# A nanobody against a Lactobacillus NTF2 fold immunity protein

A tryptophan offers its broad, flat ring from one strand of today's target, an NTF2 fold immunity protein domain-containing protein from an unclassified Lactobacillus. Around it lie greasy side chains, serines and scattered charges.

Here is the target: MEQIDKRELENQIYSFMKEMNIWEVETEQKYSEVGIEDYGVEAGKKLKSIYDAYLTVKDRHLGRLPIPNAGFPPEYDLNCEKITNVTVLSSKKVKVETIWTHPVVEESKIKYRYIMINSNGKWLLDSKKMYSSVTQKWKGITF

And here is our starting nanobody: DVQLVESGGGLVQPGGSLRLSCAASESNYVLGDMAWYRQGPGEQRELVAVIYSRNITDYADSVKGRFTISRDNAKNMVYLLMSNLRPEDTAVYYCNRLNGGPWGQGTQVTVSS

A model of the two together, with the target as the first chain:
Amino acid sequence: MEQIDKRELENQIYSFMKEMNIWEVETEQKYSEVGIEDYGVEAGKKLKSIYDAYLTVKDRHLGRLPIPNAGFPPEYDLNCEKITNVTVLSSKKVKVETIWTHPVVEESKIKYRYIMINSNGKWLLDSKKMYSSVTQKWKGITF
Amino acid sequence: DVQLVESGGGLVQPGGSLRLSCAASESNYVLGDMAWYRQGPGEQRELVAVIYSRNITDYADSVKGRFTISRDNAKNMVYLLMSNLRPEDTAVYYCNRLNGGPWGQGTQVTVSS
């Protein structure tokens, strides 16, 4: 079995996180300037472009689309979210685990679990889960 | 030095509702992941609801469907709406950051006929 290039996979998820961060920072600023009612559709179109580039195609709950929220802190920030483990599940499927730490409240830490799938030679994000401290179970969430 | 102040408790009949409020004493306190806990007589403090900084919520099984946690960032407030209250919900309720620091005095909720 050919070995998976962890660097390529990590670069793909980092690129996703960067694109999402740029989008959310810009969107929050625009919402503050002109309001969600005036910019929300444009924000949604830009977000959909990121999803189309990085996510697998499947029927997802509408979560952040079509009129996304944006706020502080951003959902994605490479200064806050660190990869802690990469587990190869098959030649085309990988689990990536991260810890997100709130940039102001250091004790606020969230564990995430991403599934990435290789589709036609490209690693795409398939699902995201968060570990719930209340239920002690992994809960599916939107990107 | 920041204090979290709980309010809104009281005596209510079974099936009743209450809304608890949680305020930070300082306006510059950044709400991270916030939680409501409760401690019944002779019991350990237990986590009942969380609202993460990303507005994702989750609940203990014992309160799911009856309690709703929410926040108002403009007012720097966290709330717990409790519906269909039962005698076993009787406790002192506390708010805090998830895995956070000092506890306030809490607010007493008593469900009794």

Both chains are numbered sequentially, with no antibody numbering scheme. Every structure you will meet, and every verdict on binding, comes from computation rather than experiment. Each round makes replacements in the best design so far, which we call the template.

## The strands and their flanking loops

We begin with Y52N+S53D+R97N. In the binder's CDR2, Tyr52 lies against the target's Ile110 and Met130 and hydrogen-bonds to its Ser133 backbone, while Ser53 grazes target Trp100 and His102. In CDR3, Arg97 touches target Val105 and pairs with Glu107. The variant ranks worse. It has no reliable pose, and losing both a ring and a salt bridge may be why.

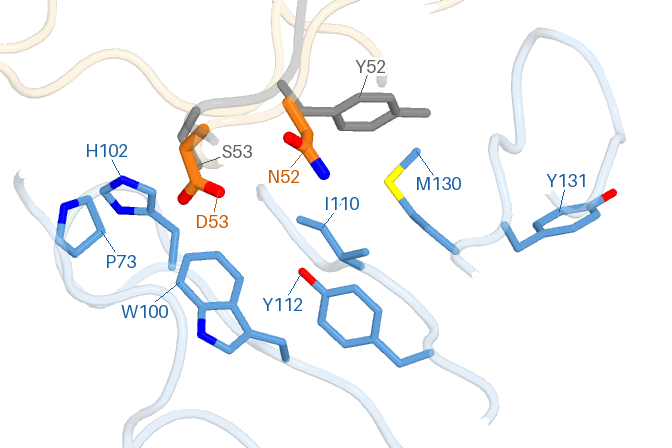
Y52N and S53D near target Trp100, Ile110 and Met130, with old side chains gray, new ones orange and target residues blue. Dashes in these pictures mark polar contacts in a single prediction; the text follows the consensus of the predictions, so the two can differ.

Round two is D58N, at a CDR2 aspartate that hydrogen-bonds to target Ser132. It is predicted to diminish binding. No convincing complex emerges, and since the shape hardly changes, we suspect the charge matters.

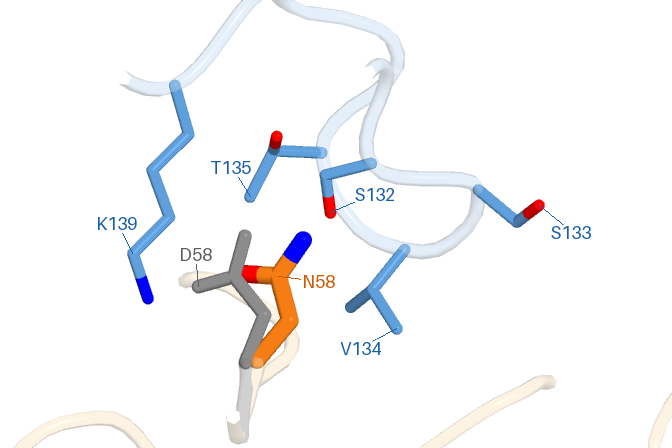
D58N overlaid on the template's pose, near target Ser132 and Lys139.

Next comes D33Y+Y52F+I56R. Asp33, in CDR1, rests against target Ser108 with a backbone hydrogen bond; Tyr52 bonds to target Ser133; and CDR2's Ile56 sits on target Met130 and Ile141. The trio underperforms in silico. Its placement is uncertain, so added bulk, a missing hydroxyl and a charge on a greasy patch all remain suspects.

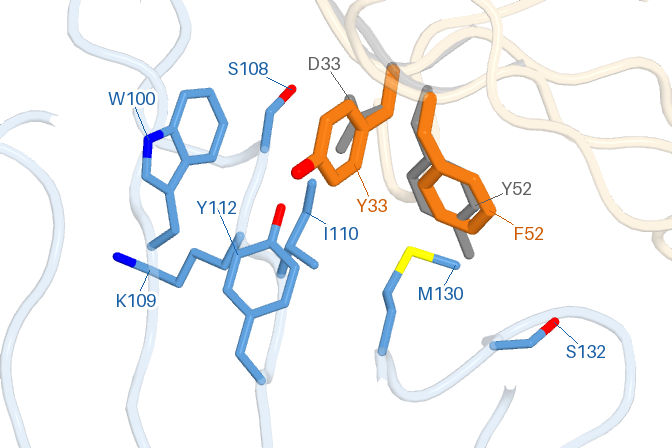
D33Y and Y52F overlaid on the template's pose, near target Ser108, Ile110 and Met130.

G32Y puts a ring on a CDR1 glycine that only brushes target His102, Val105 and Ser108. We get a predicted loss. There is no trustworthy pose to inspect, though the loop may need glycine's small size or flexibility.

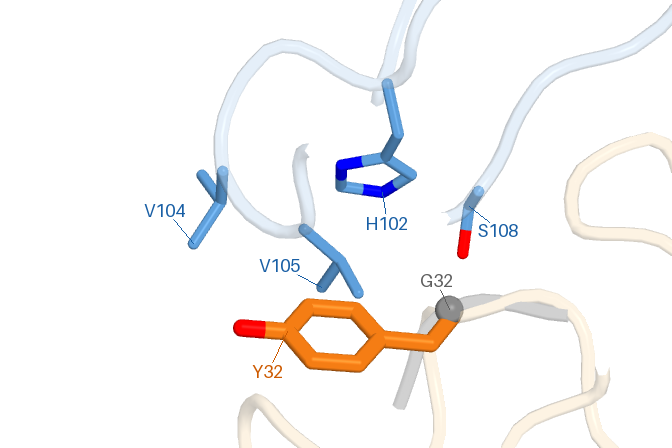
G32Y overlaid on the template's pose, near target His102, Val105 and Ser108.

## The Glu75 and Tyr112 edge

Now consider R54Y+I56V+R97V. Arg54, in CDR2, forms a salt bridge with target Glu75 and a hydrogen bond with Tyr112, but lies close to the target's positive Lys128. Ile56 and Arg97 hold the contacts we have seen. This combination ranks worse. It finds no settled pose, and we cannot divide the blame among three replacements.

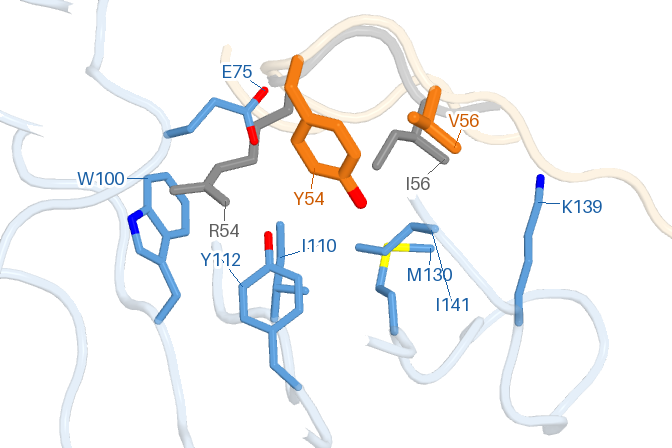
R54Y and I56V overlaid on the template's pose, near target Glu75, Tyr112 and Met130.

Round six changes that same arginine, the partner of Glu75 and Tyr112, on its own: R54N. The predicted gain is large, and this becomes the template. Asn54 keeps the Tyr112 bond, still touches Glu75 and reaches target Ile110, while binder Ser53 settles against Trp100. A short, neutral side chain probably fits better and escapes repulsion from Lys128. Notice that a salt bridge can be expendable.

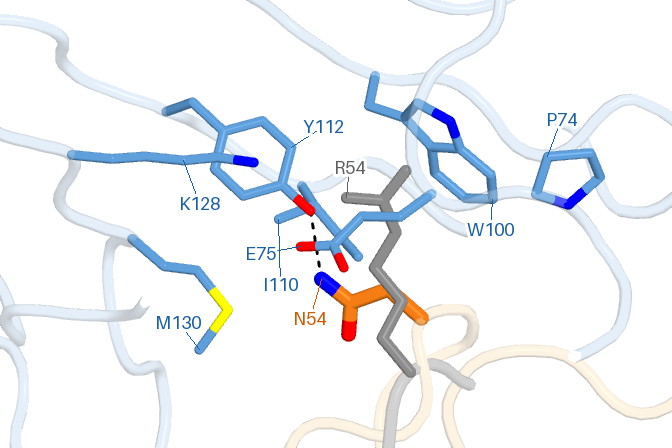
R54N among target Glu75, Ile110, Tyr112 and Lys128.

## The Val105 loop and the Ser132 patch

L31V shortens a CDR1 leucine that skims target His102 and Val105. It underperforms in silico. Valine skims the same pair, and binder Asp58 gains contact with target Lys139, but binder Val30 leaves target Val104 and Val105, and Ser53 leaves Trp100. Perhaps branching near the backbone shifts the loop.

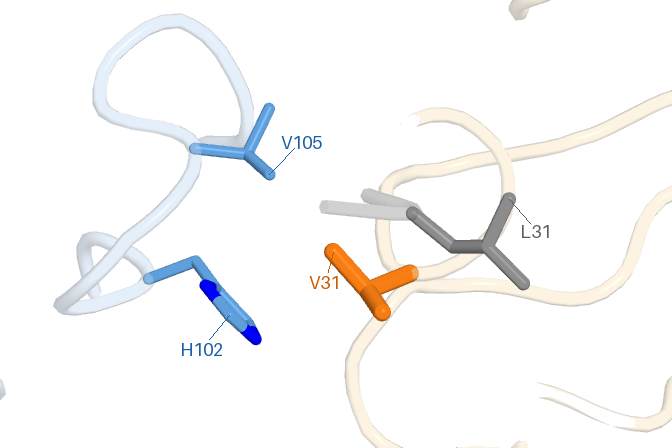
L31V beside target His102 and Val105.

Then we have D33L+S53T+R97K. In this template, Asp33 hydrogen-bonds to target Ser108, Ser53 touches Trp100, and Arg97 leans on Val105. The set ranks far worse. Without a dependable pose, we can only guess that leucine's lack of a polar side chain contributes.

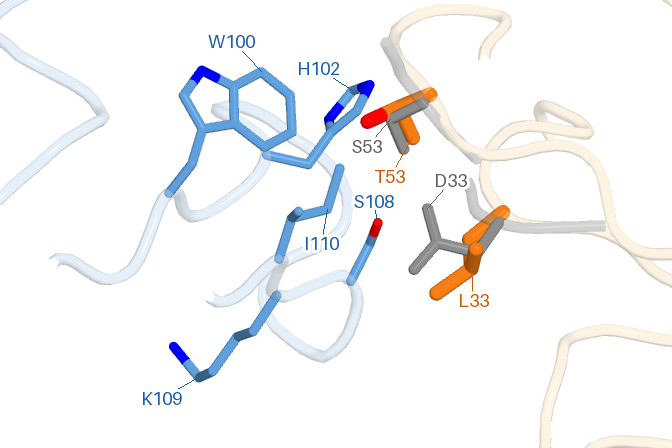
S53T and D33L overlaid on the template's pose, near target Trp100 and Ser108.

Round nine returns to D58N, now that Asp58 touches target Val134 and forms a salt bridge with Lys139 besides bonding to Ser132. The predicted loss is large. Again no credible pose appears. An amide cannot make that salt bridge, which strengthens the case for a negative charge here.

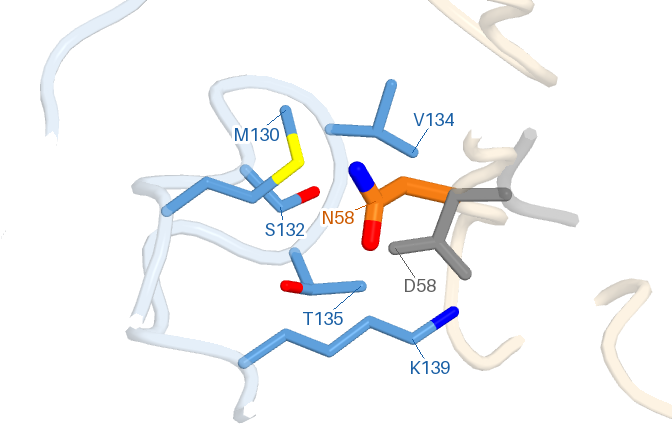
D58N near target Ser132, Val134 and Lys139.

What about R97M, where the arginine lies along target Val105? It is predicted to diminish binding sharply. Methionine finds no lasting partner, and CDR2 rearranges: Asn54 and Ile56 gain contacts, but Ser53 loses Trp100, and binder Thr57 loses its backbone bond to target Lys139. Arginine's reach, or its charge near target Glu107, may steady the whole nanobody.

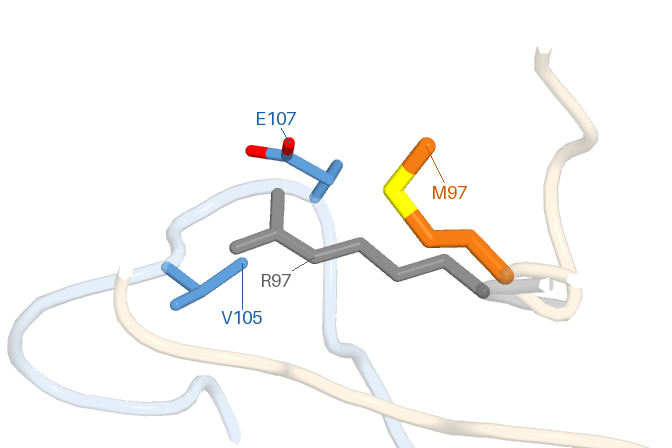
R97M near target Val105 and Glu107.

V30E+L31V+R97L changes three neighbors of target Val105. Val30 rests on it and on Val104, Leu31 grazes it, and Arg97 lies against it. The result ranks far worse. No pose is secure, and a charge beside two valines may be unwelcome, although L31V has already lost ground alone.

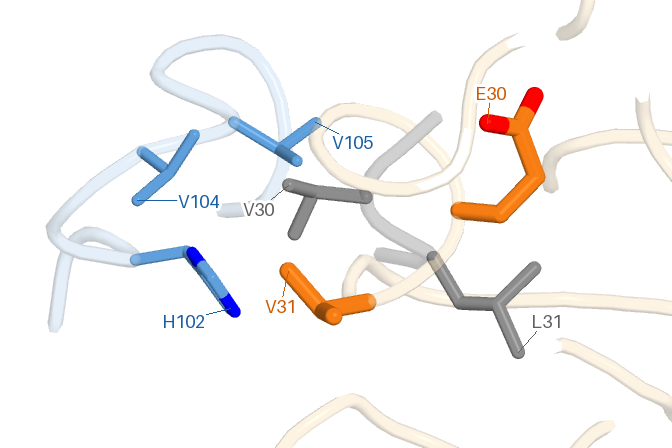
V30E and L31V overlaid on the template's pose, near target His102, Val104 and Val105.

V30F+L31F+D58E enlarges those two CDR1 residues beside Val105 and lengthens the aspartate that engages Ser132, Val134 and Lys139. Here we see a predicted loss. Phe31 meets target His102 and Val104, but Phe30 has no steady partner and Arg97 leaves Val105. Glu58 keeps the Ser132 bond and touches Lys139 without a salt bridge, so length may matter as well as charge.

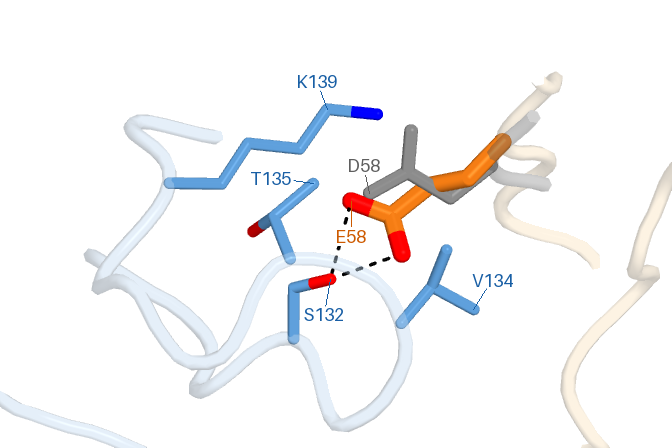
D58E near target Ser132, Val134 and Lys139.

## Between Ser108 and Trp100

Round thirteen is L31A+D33N+N55G. Leu31 has only glancing contacts, Asp33 bonds to target Ser108, and CDR2's Asn55 has no stable partner. This design outperforms the template in silico and replaces it.

Asn33 nestles against Ser108 with a backbone hydrogen bond and adds a bond to the backbone of target Lys109. Ala31 just brushes His102, and Gly55 stays free of the target. Elsewhere, Asp58 gains a bond to target Thr135 and CDR3's Leu98 meets Ser133, while Val30 leaves both valines. An amide can donate a hydrogen bond where a carboxylate cannot, which is a plausible explanation, but the three replacements share the credit.

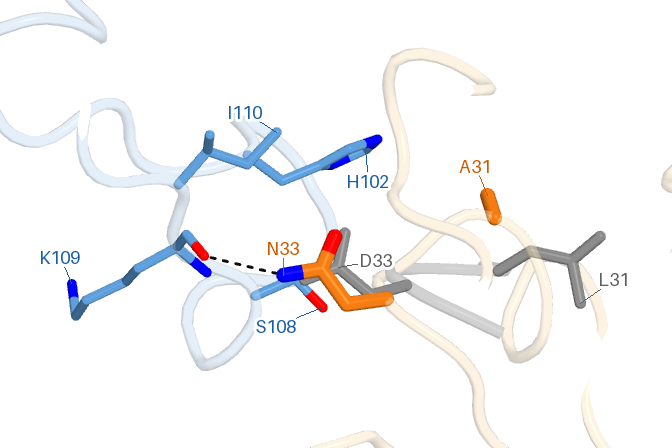
D33N and L31A near target His102, Ser108 and Lys109.

N33H alters that new asparagine, with its bonds to Ser108 and Lys109. It ranks far worse. Histidine keeps both bonds and even reaches target Ile110, but Tyr52 loses Ile110, and Asp58 loses its Thr135 bond and its snug fit against Ser132. The ring seems to win its contact at other residues' expense.

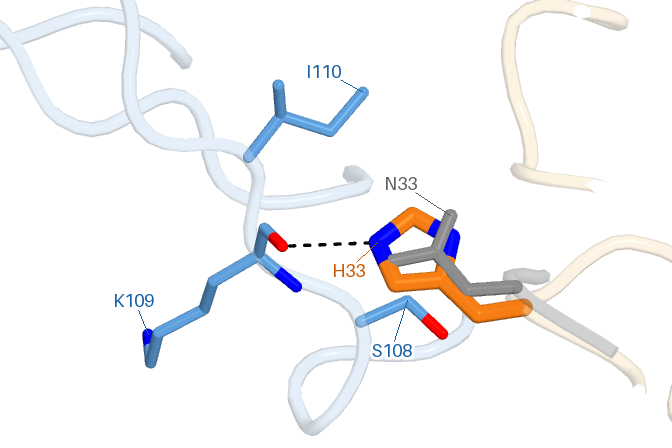
N33H beside target Ser108, Lys109 and Ile110.

Now take S53F, at the small serine touching target Trp100. It is predicted to boost binding, and we carry it forward. Phe53 spreads across the target's Trp100, His102, Ser108, Lys109 and Ile110. The ring probably fills a hollow that serine leaves open, burying aromatic and aliphatic surface.

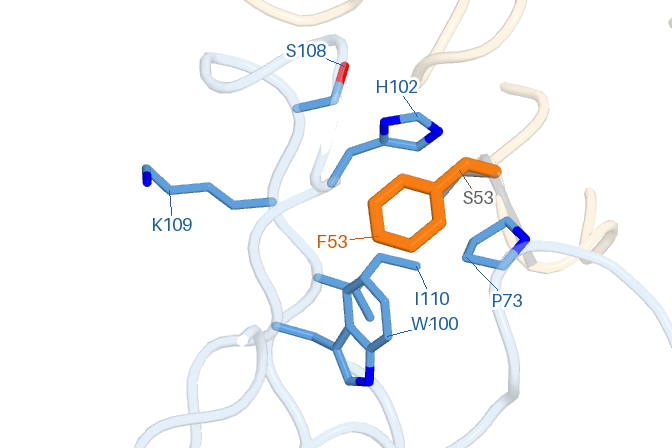
S53F among target Trp100, His102, Ser108, Lys109 and Ile110.

With Phe53 in place, N33T again changes the residue bonded to Ser108 and Lys109. The variant underperforms badly in silico. Thr33 retains only the backbone bond to Ser108, so it appears too short to reach Lys109. Taken with histidine, this suggests a narrow tolerance for shape.

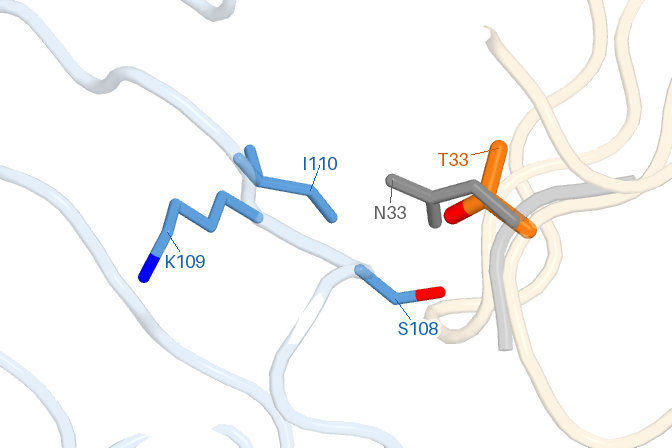
N33T beside target Ser108 and Lys109.

## Around Ile110 and Ser133

In G32A+Y52M+L98F, Gly32 lightly touches target Val105 and Ser108, Tyr52 covers Ile110 and Met130 while bonding to Ser133, and Leu98 rests on Ser133. The outcome is a large predicted loss. Ala32 meets Val105, Phe98 stays on Ser133, and Met52 keeps both greasy contacts. However, the tyrosine's hydrogen bond disappears, and framework Leu47 loses Ser133 too. That missing bond is a reasonable suspect, though it is not tested alone.

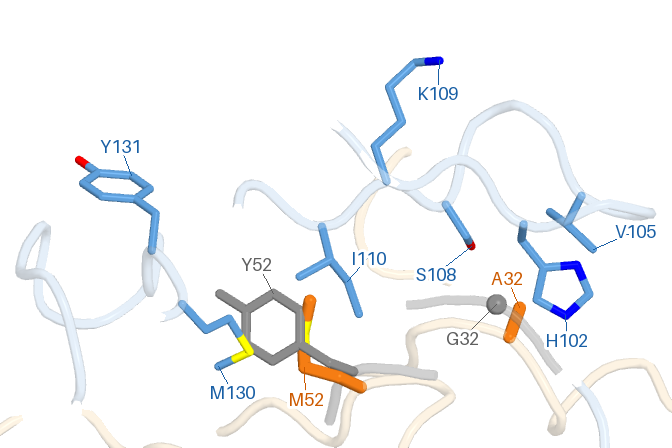
Y52M and G32A near target Val105, Ile110 and Met130.

Round eighteen is V50A+N54H+L98F. CDR2's Val50 sits against target Val134, Asn54 touches Ile110 and bonds to Tyr112, and Leu98 rests on Ser133. The design ranks far worse. His54 keeps the Tyr112 bond, adds one to the backbone of target Pro74, and trades Ile110 for Pro73, Glu75 and Trp100. Meanwhile Ala50 and Phe98 scarcely reach their partners. Looser packing around Ser133 and Val134 may outweigh the histidine's new contacts.

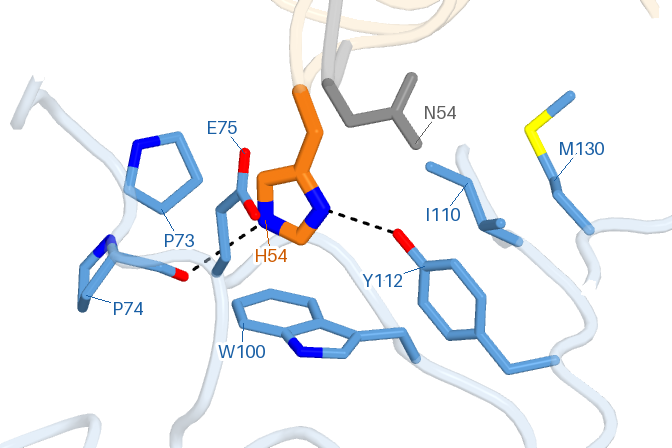
N54H among target Pro73, Pro74, Glu75, Trp100 and Tyr112.

## The whole interface

The best design carries L31A+D33N+S53F+R54N+N55G. It ranks far better than the start, and its predicted interface is a confident one.

Its sequence is: DVQLVESGGGLVQPGGSLRLSCAASESNYVAGNMAWYRQGPGEQRELVAVIYFNGITDYADSVKGRFTISRDNAKNMVYLLMSNLRPEDTAVYYCNRLNGGPWGQGTQVTVSS

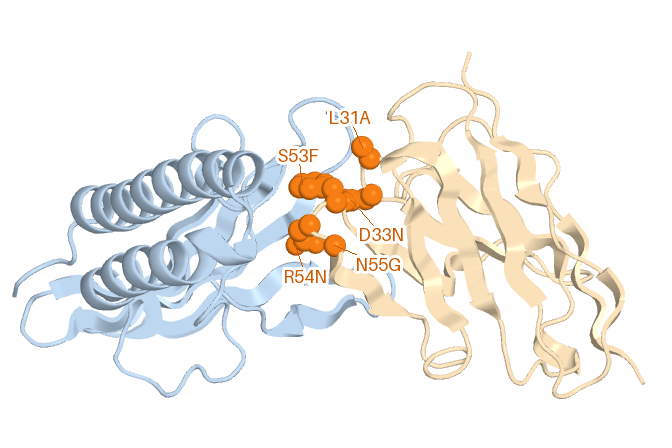
The final complex, with the target pale blue, the binder pale orange and side chains that differ from the start as orange spheres.

So what does this target want? The predictions favor an interface led by CDR2, with phenylalanine at binder position 53 against target Trp100 and a small, neutral hydrogen bonder, asparagine, at 54 facing Tyr112. The template's Tyr52, Ile56 and Val50 cover the target's greasy Ile110, Met130, Ile141 and Val134, while Thr57 makes a backbone bond to Lys139. Their side chains are never varied singly, so their individual worth is less certain.

Around that core, the predictions favor asparagine at 33 for the target's Ser108 and Lys109, aspartate at 58 for Ser132 and Thr135, and arginine at 97, which in the final model touches Val105 and pairs with Glu107. They argue against a bulky residue at 32, histidine or threonine at 33, arginine at 54, neutralizing 58, and giving up Arg97. An added contact seems to help only when the rest of the interface can stay in place.